# Substitutions in a minibinder against a Sphingomonas response regulator

The target was a response regulator from an unclassified Sphingomonas.

Target sequence: MHALIIENQFLIATHVEDCLRDLRYKSFDVVETQEASIAAAEEHCPDLITADHKLALGTGVDAIHAICADRNIPFVLITCYPKEVERELPDAKILAKPISSDALSDAVREAVAAVGKTSGSQHADI

Starting minibinder sequence: SAEKRSFLIQVQRAKKRPLNEKNANAVLDETEDFFYEEFPNDLPLDLLDMIEEIRKLGAEEKIRQVYVLMDEVEDFLKAVLA

Predicted complex (target, then binder):
Amino acid sequence: MHALIIENQFLIATHVEDCLRDLRYKSFDVVETQEASIAAAEEHCPDLITADHKLALGTGVDAIHAICADRNIPFVLITCYPKEVERELPDAKILAKPISSDALSDAVREAVAAVGKTSGSQHADI
Amino acid sequence: SAEKRSFLIQVQRAKKRPLNEKNANAVLDETEDFFYEEFPNDLPLDLLDMIEEIRKLGAEEKIRQVYVLMDEVEDFLKAVLA
């Protein structure tokens, strides 16, 4: 499985990647901007997106909207401001900083399950 | 304290990764920001001085000294969280 990590802080991105590797994601793109995230998703469509809500240029919400305009990809938003993001995306799975491995694992599992329920299409295997 | 424990884990994971000069500089900047954010009244001045000295180094030696810094930061945070 392939994950797209949208994060501008190296230490956080590394931590997220290692946690997702423990969840059996085997390949990763790590990007820091909305433009880079869109390009990476076009080149290699991810099975999961994790996005920091605040980016150096743009927001993680805007990046997810652009990538998921025509695809139903599970995503987790990582933020210091969970109540603000919840108002903007009430159905999004939101993970508050600081990140724990267990909380990220639970958020990923829930985001994947939510896509299976809302799309009506098969997520991965039948 | 959750922020301090989270940063300790981030450092422990980053120590195991190969670095280039860009990522070594990111570690310096992000570690300095962490110290100002989490220790505003008791800054670890020796570690901040180490960060400034490492910034002056060429790429190869900078990378080596960033690994040394990460070991020192790990020890510092373990003592704080004990």

All structures and binding outcomes here were computed, and none was measured.

## E30Y

Replacing E30 in the binder's second helix with tyrosine gave a predicted loss. Neither the starting design nor this candidate could be placed reliably on the target, so no contacts explained the result. The starting design remained the template, the best design so far and the basis for the next candidate.

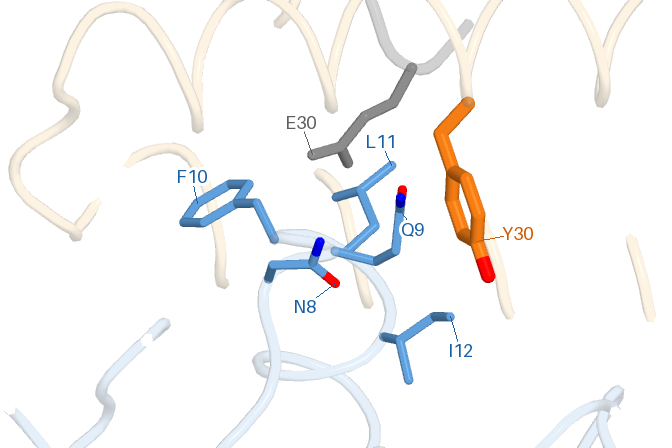
E30Y is shown with the old side chain in gray, the new one in orange, and target residues N8, Q9, F10, L11 and I12 in blue. Dashes in these pictures mark polar contacts in a single prediction; a bond that most other predictions lack is treated as absent in the text.

## I9L/R13E

With I9L/R13E in helix 1, predicted affinity fell. The pair reshaped a hydrophobic side chain and reversed a charge, but the binding mode stayed uncertain and neither substitution could be blamed individually. Both were dropped.

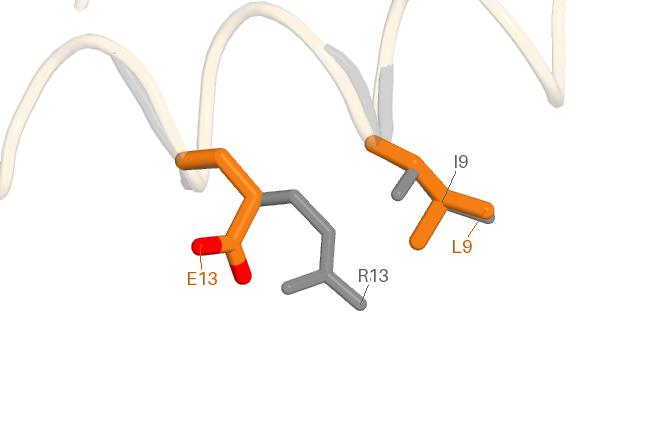
I9L/R13E is shown with the old binder laid onto the new pose and no target residue close enough to draw.

## I9V/N23Q

This candidate combined I9V in helix 1 with N23Q in helix 2, and the modelled interface improved. The binder now took up a well-defined position, with V9 against target H15 and Q23 against target F10. Valine is one carbon smaller than isoleucine and glutamine one carbon longer than asparagine, so less bulk at one site or more reach at the other may have helped. Their effects were not separated, and both entered the template.

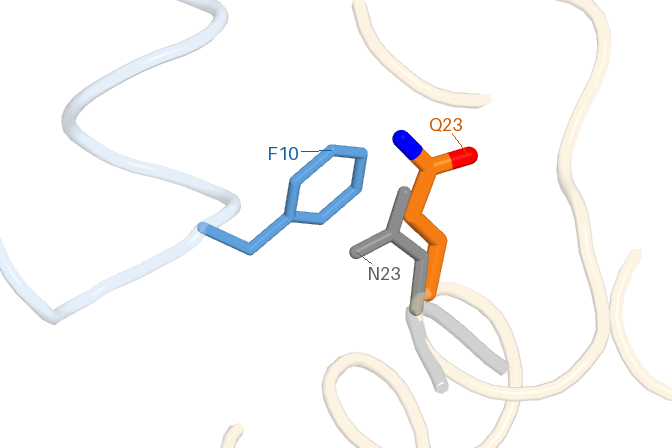
N23Q is shown beside target F10.

## F7I/E30W

A large predicted loss followed F7I/E30W, in helices 1 and 2. In the template, binder F7 lay against target L11. Binder E30 contacted target Q9, F10 and L11 and hydrogen-bonded to the backbone of the latter two. The candidate no longer had a dependable binding mode.

A carboxylate can accept hydrogen bonds from exposed backbone NH groups at the start of a helix, which tryptophan cannot do. That was a plausible cause, although removing the F7 ring may also have mattered. The template was kept.

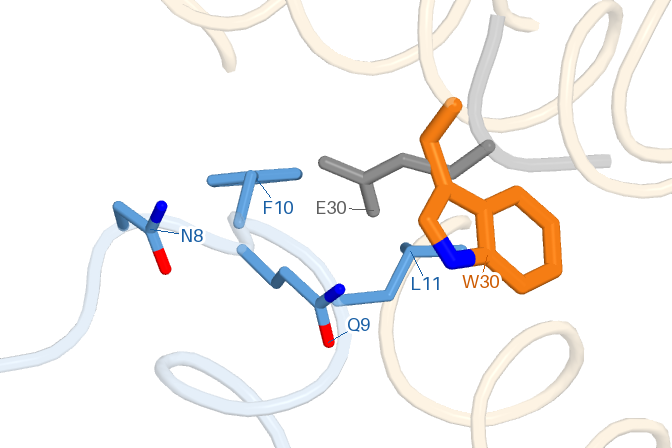
E30W is shown with target N8, Q9, F10 and L11.

## A14H

The modelled interface deteriorated sharply with A14H in helix 1. Binder A14 had only grazed target L11 and T14, yet with histidine there the binder could not be positioned with confidence. The alanine probably sat in a gap too narrow for a ring, so its light contact did not imply spare room. It stayed in the template.

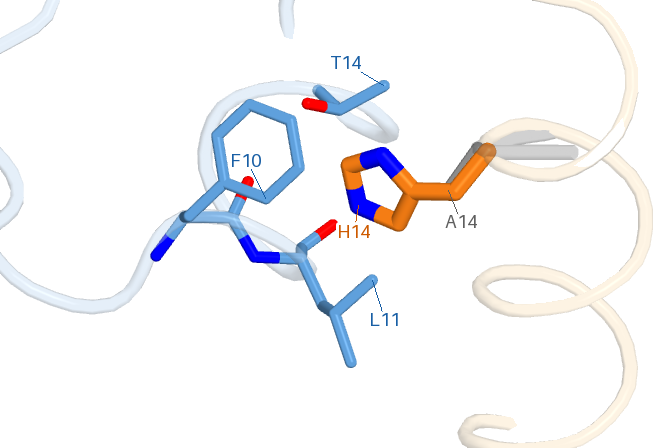
The A14H variant is laid onto the earlier design's pose, near target F10, L11 and T14.

## R13S

R13S, also in helix 1, produced a predicted gain. The arginine had lain against target H15 and D18, with a salt bridge to D18 and a hydrogen bond to target S101. Serine instead contacted target T14 and hydrogen-bonded to D18.

Giving up a salt bridge can look costly, but a long, flexible side chain pays a price to be held in place. Serine may have satisfied D18 more cheaply or fitted the space better. S13 was carried forward.

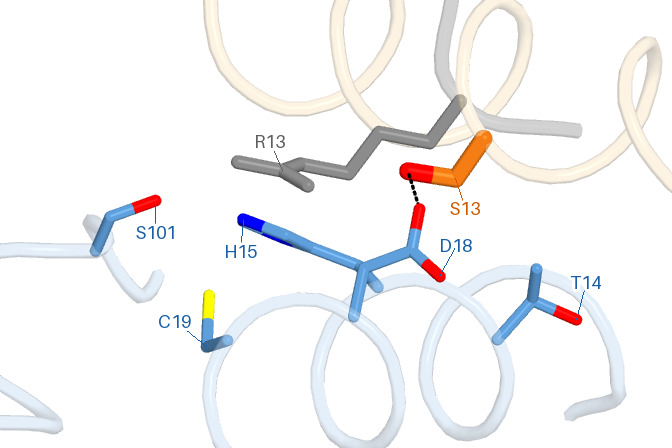
R13S is shown among target T14, H15, D18, C19 and S101.

## F7Y/R17H

Predicted affinity fell when F7Y in helix 1 was paired with R17H in the following loop. Tyrosine kept the contact that phenylalanine had made with target L11. Histidine still met target T14, but traded arginine's hydrogen bond to T14 and salt bridge to target E17 for a hydrogen bond to target D18. Binder S13 also gained contact with target H15.

A shorter, mostly neutral histidine is a poor stand-in for arginine near an acid, though the added hydroxyl at position 7 could have contributed too. Neither substitution was retained.

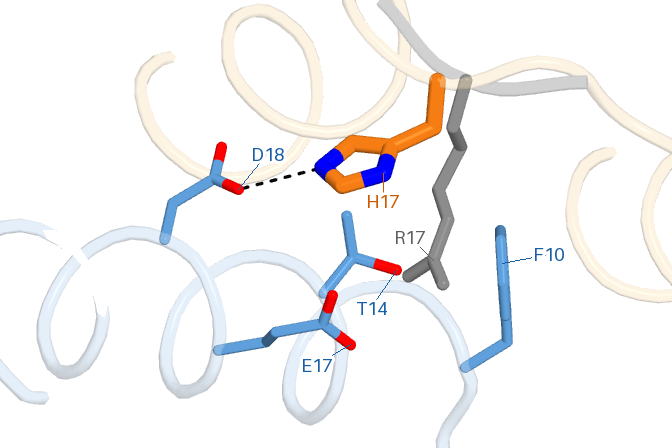
R17H is shown with target F10, T14, E17 and D18.

## E3W/A79E

With E3W in helix 1 and A79E in helix 4, predicted affinity rose. Binder E3 had reached only target P98, whereas tryptophan spread across target C80, K97 and P98. A broad indole suits the nonpolar surface offered by a cysteine, a proline and the stem of a lysine. The gain came even though binder S6 lost its hydrogen bond to the backbone of target I99.

Position 79 made no persistent target contact before or after. That left W3 the likelier contributor, though it was not introduced alone. Both substitutions joined the template.

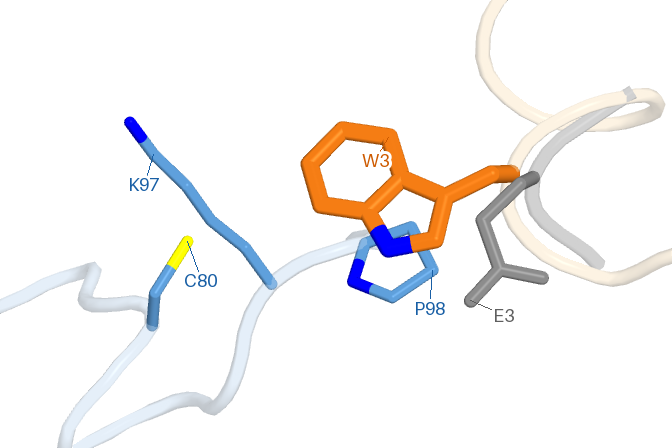
E3W is shown against target C80, K97 and P98.

## I54A

Trimming helix 3 with I54A improved the modelled interface. Neither side chain engaged the target consistently, and the one new contact was between binder S13 and target D18. The helices may have settled a little differently, but the contacts offered no direct explanation. A54 became part of the template.

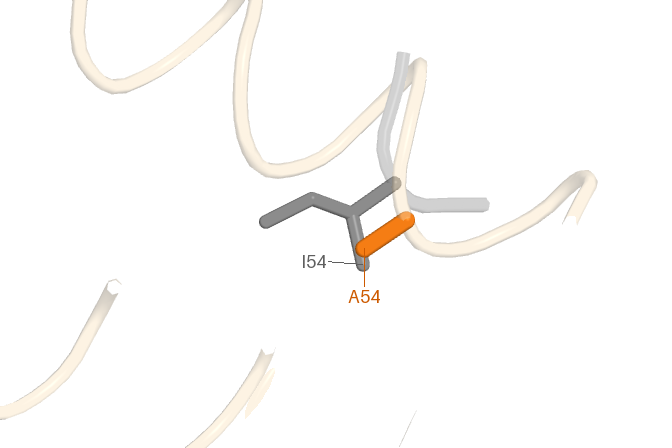
I54A is shown with no target residue near enough to draw.

## Q10N/R17A

Q10N/R17A shortened a side chain in helix 1 and another in the adjoining loop, at a predicted loss. Binder Q10 had contacted target L11 and I12 and made a backbone hydrogen bond with target T14. Asparagine kept only the L11 contact and added a hydrogen bond to target H15. Alanine at 17 gave up both the contact with target T14 and the salt bridge to target E17.

As with R17H, the missing salt bridge was a suspect, but a second substitution again clouded the cause. The template stayed as it was.

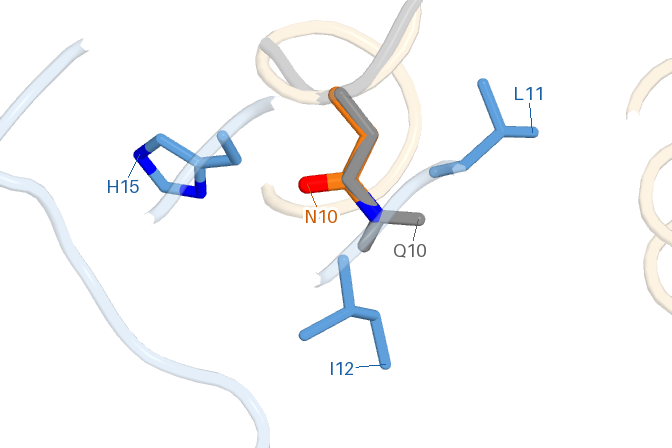
Q10N is shown near target L11, I12 and H15.

## S6G

Predicted affinity fell steeply with S6G in helix 1. The serine had brushed target H15, P98 and I99, while glycine retained only a faint contact with P98. Farther along the helix, binder S13 sat less snugly against target D18, and binder K16 lost its salt bridge to that residue. Glycine tends to loosen helices, which could explain effects so far from the substitution. The template kept S6.

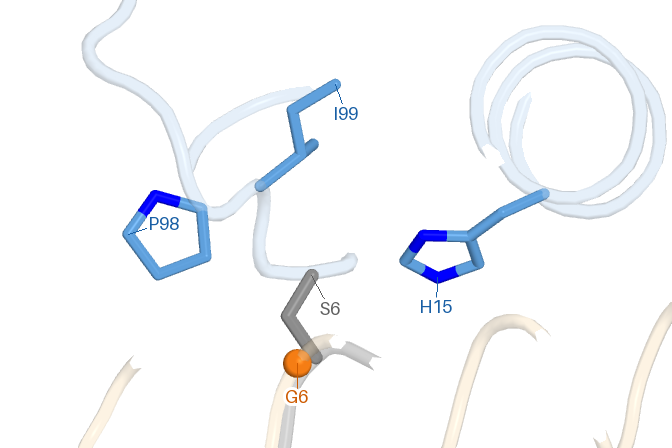
S6G is shown with target H15, P98 and I99.

## S13K

Returning a positive charge to helix 1 through S13K caused a large predicted loss. Lysine formed a salt bridge with target D18, but serine's hydrogen bond to D18 and contact with target T14 disappeared. Binder K16 also lost its own bridge to D18, so one ion pair merely replaced another, while binder Q10 gained contact with target H15.

Together with R13S, this suggested that the site preferred a small polar residue to a long charged one. Serine was retained.

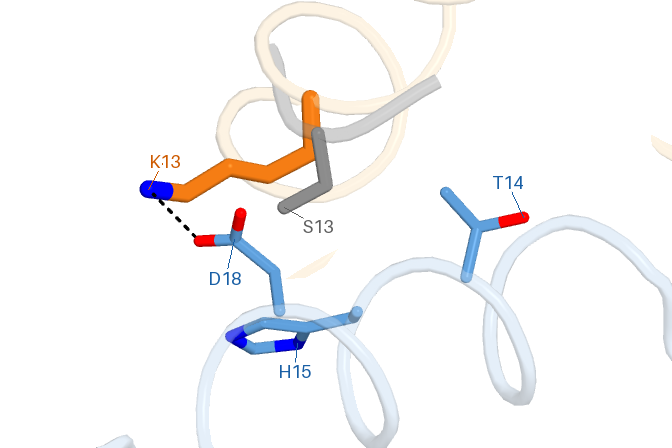
S13K is shown beside target T14, H15 and D18.

## S6I/L19P

The candidate carrying S6I in helix 1 and L19P in the loop showed a marked deterioration of the modelled interface. Isoleucine made fuller contact than serine had, covering target P98, I99 and S100. Other additions included a salt bridge from binder K22 to target E32.

However, binder W3 lost target C80 and K97, binder Q10 lost target I12, and proline abandoned the leucine's contact with target F10. The bulkier residue at 6 may have displaced W3, or proline may have bent the loop. Both substitutions were discarded.

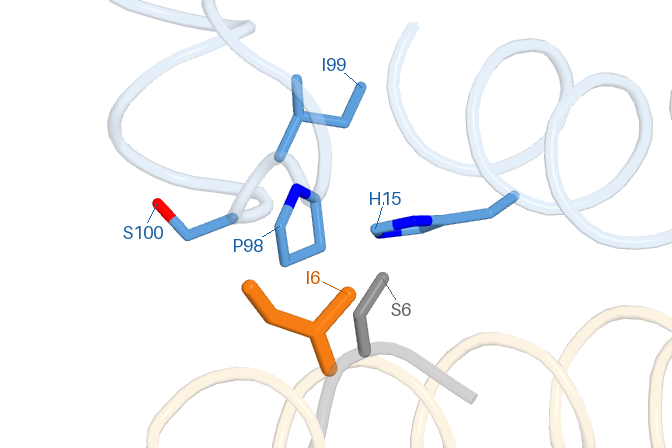
S6I is shown with target H15, P98, I99 and S100.

## W3Y/S6T

W3Y/S6T, both in helix 1, brought a large predicted loss. Where tryptophan had covered target C80, K97 and P98, tyrosine only skimmed P98. Threonine rested against P98 and hydrogen-bonded to the backbone of target I99, while binder S13 lost its close fit against target D18. The smaller ring was a likely cause, though the pair did not isolate it. The template was unchanged.

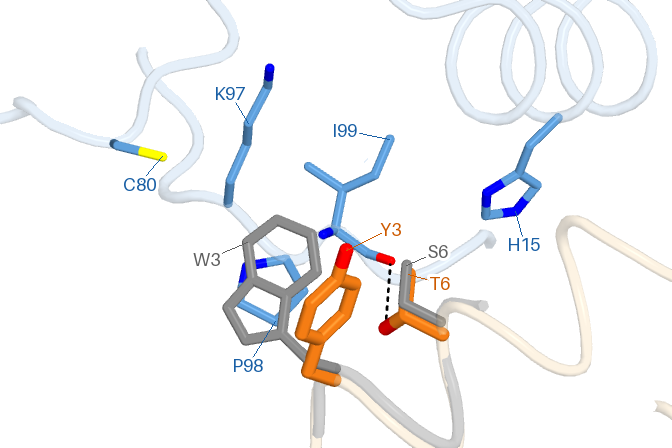
W3Y/S6T is shown with target H15, C80, K97, P98 and I99.

## W3P

On its own, W3P made predicted affinity fall sharply. Proline kept the contact with target P98 but not those with C80 and K97. Binder S6 regained its hydrogen bond to the backbone of target I99, and binder Q10 met target H15, without making up the difference. This supported the value of the indole's broad coverage, although proline may also have altered the start of helix 1. W3 stayed.

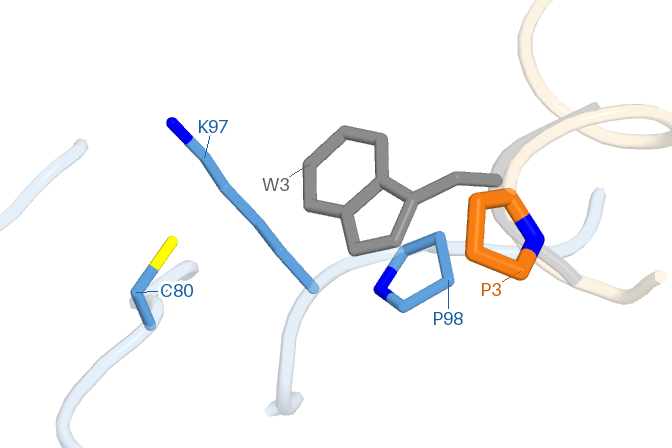
W3P is shown next to target C80, K97 and P98.

## L19E

The loop substitution L19E led to a predicted loss. Leucine had rested on target F10, whereas glutamate found no lasting partner, and binder A26 lost contact with F10 as well. The salt bridge from binder K16 to target D18 also went, and new contacts with target H15 and the I99 backbone did not compensate. A charged group was probably ill suited to the nonpolar cluster around the F10 ring. The template kept its leucine.

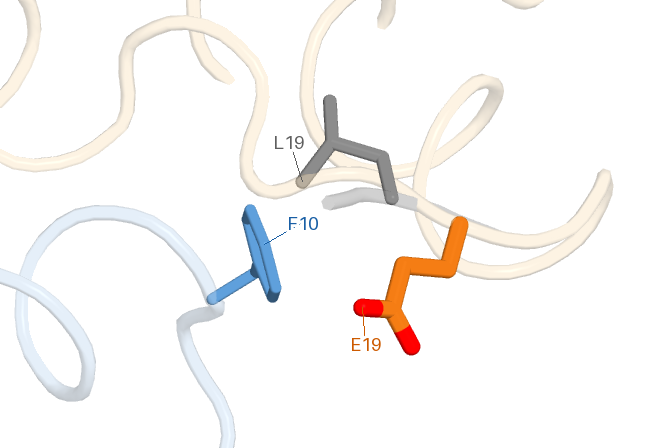
L19E is shown near target F10.

## W3Y/T31F

Combining W3Y in helix 1 with T31F in helix 2 made the modelled interface deteriorate greatly. Phenylalanine sat against target L11, which threonine had hardly reached, and binder E30 gained contact with L11 too. Tyrosine, however, again let go of target C80 and K97 and only grazed P98. That recurring pattern pointed to position 3, leaving the separate effect of T31F unknown. Neither was adopted.

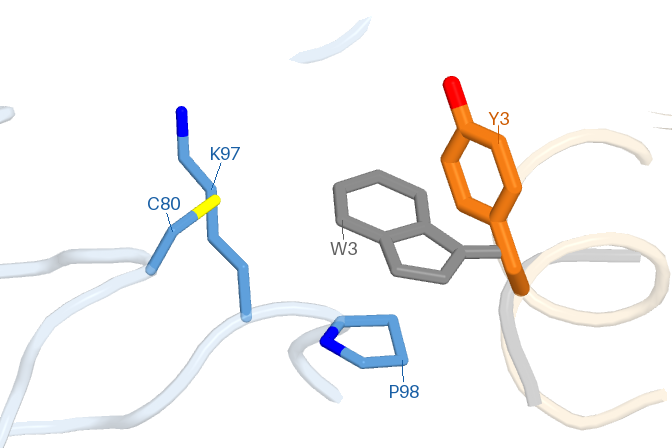
W3Y is shown with target C80, K97 and P98.

## E3W/I9V/R13S/N23Q/I54A/A79E

The best design overall was the template obtained after I54A, which carried these six substitutions. It represented a large predicted gain over the start, and its interface was modelled with confidence.

Final sequence: SAWKRSFLVQVQSAKKRPLNEKQANAVLDETEDFFYEEFPNDLPLDLLDMIEEARKLGAEEKIRQVYVLMDEVEDFLKEVLA

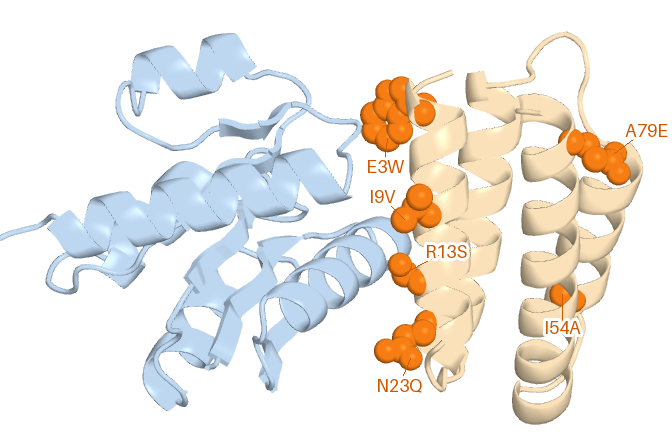
The whole final complex is shown with the target in pale blue, the binder in pale orange, and the side chains that differ from the start as orange spheres.

## What this target wants from a binder

The predictions favored covering two largely nonpolar patches. Target C80, K97 and P98 were best served by tryptophan at binder position 3. Target F10 was surrounded by binder L19, Q23, A26 and V27, while binder F7 and Q10 covered neighboring target L11. Between the patches, a compact hydrophobic residue, binder V9, met target H15.

Among polar contacts, the favored design kept binder E30 for the backbone of target F10 and L11, and the positive binder residues K16 and R17 for target D18 and E17, respectively. Small side chains were preferred at three sites in helix 1: serine at 6 and 13, and alanine at 14.

Single substitutions argued against glycine at binder position 6, lysine at 13, histidine at 14, proline at 3 and glutamate at 19. Aromatic residues at 30 also fared poorly, while the evidence against tyrosine at 3 and shorter residues at 10 and 17 came only from pairs. Extra contacts or salt bridges did not raise predicted affinity when coverage of either nonpolar patch was lost.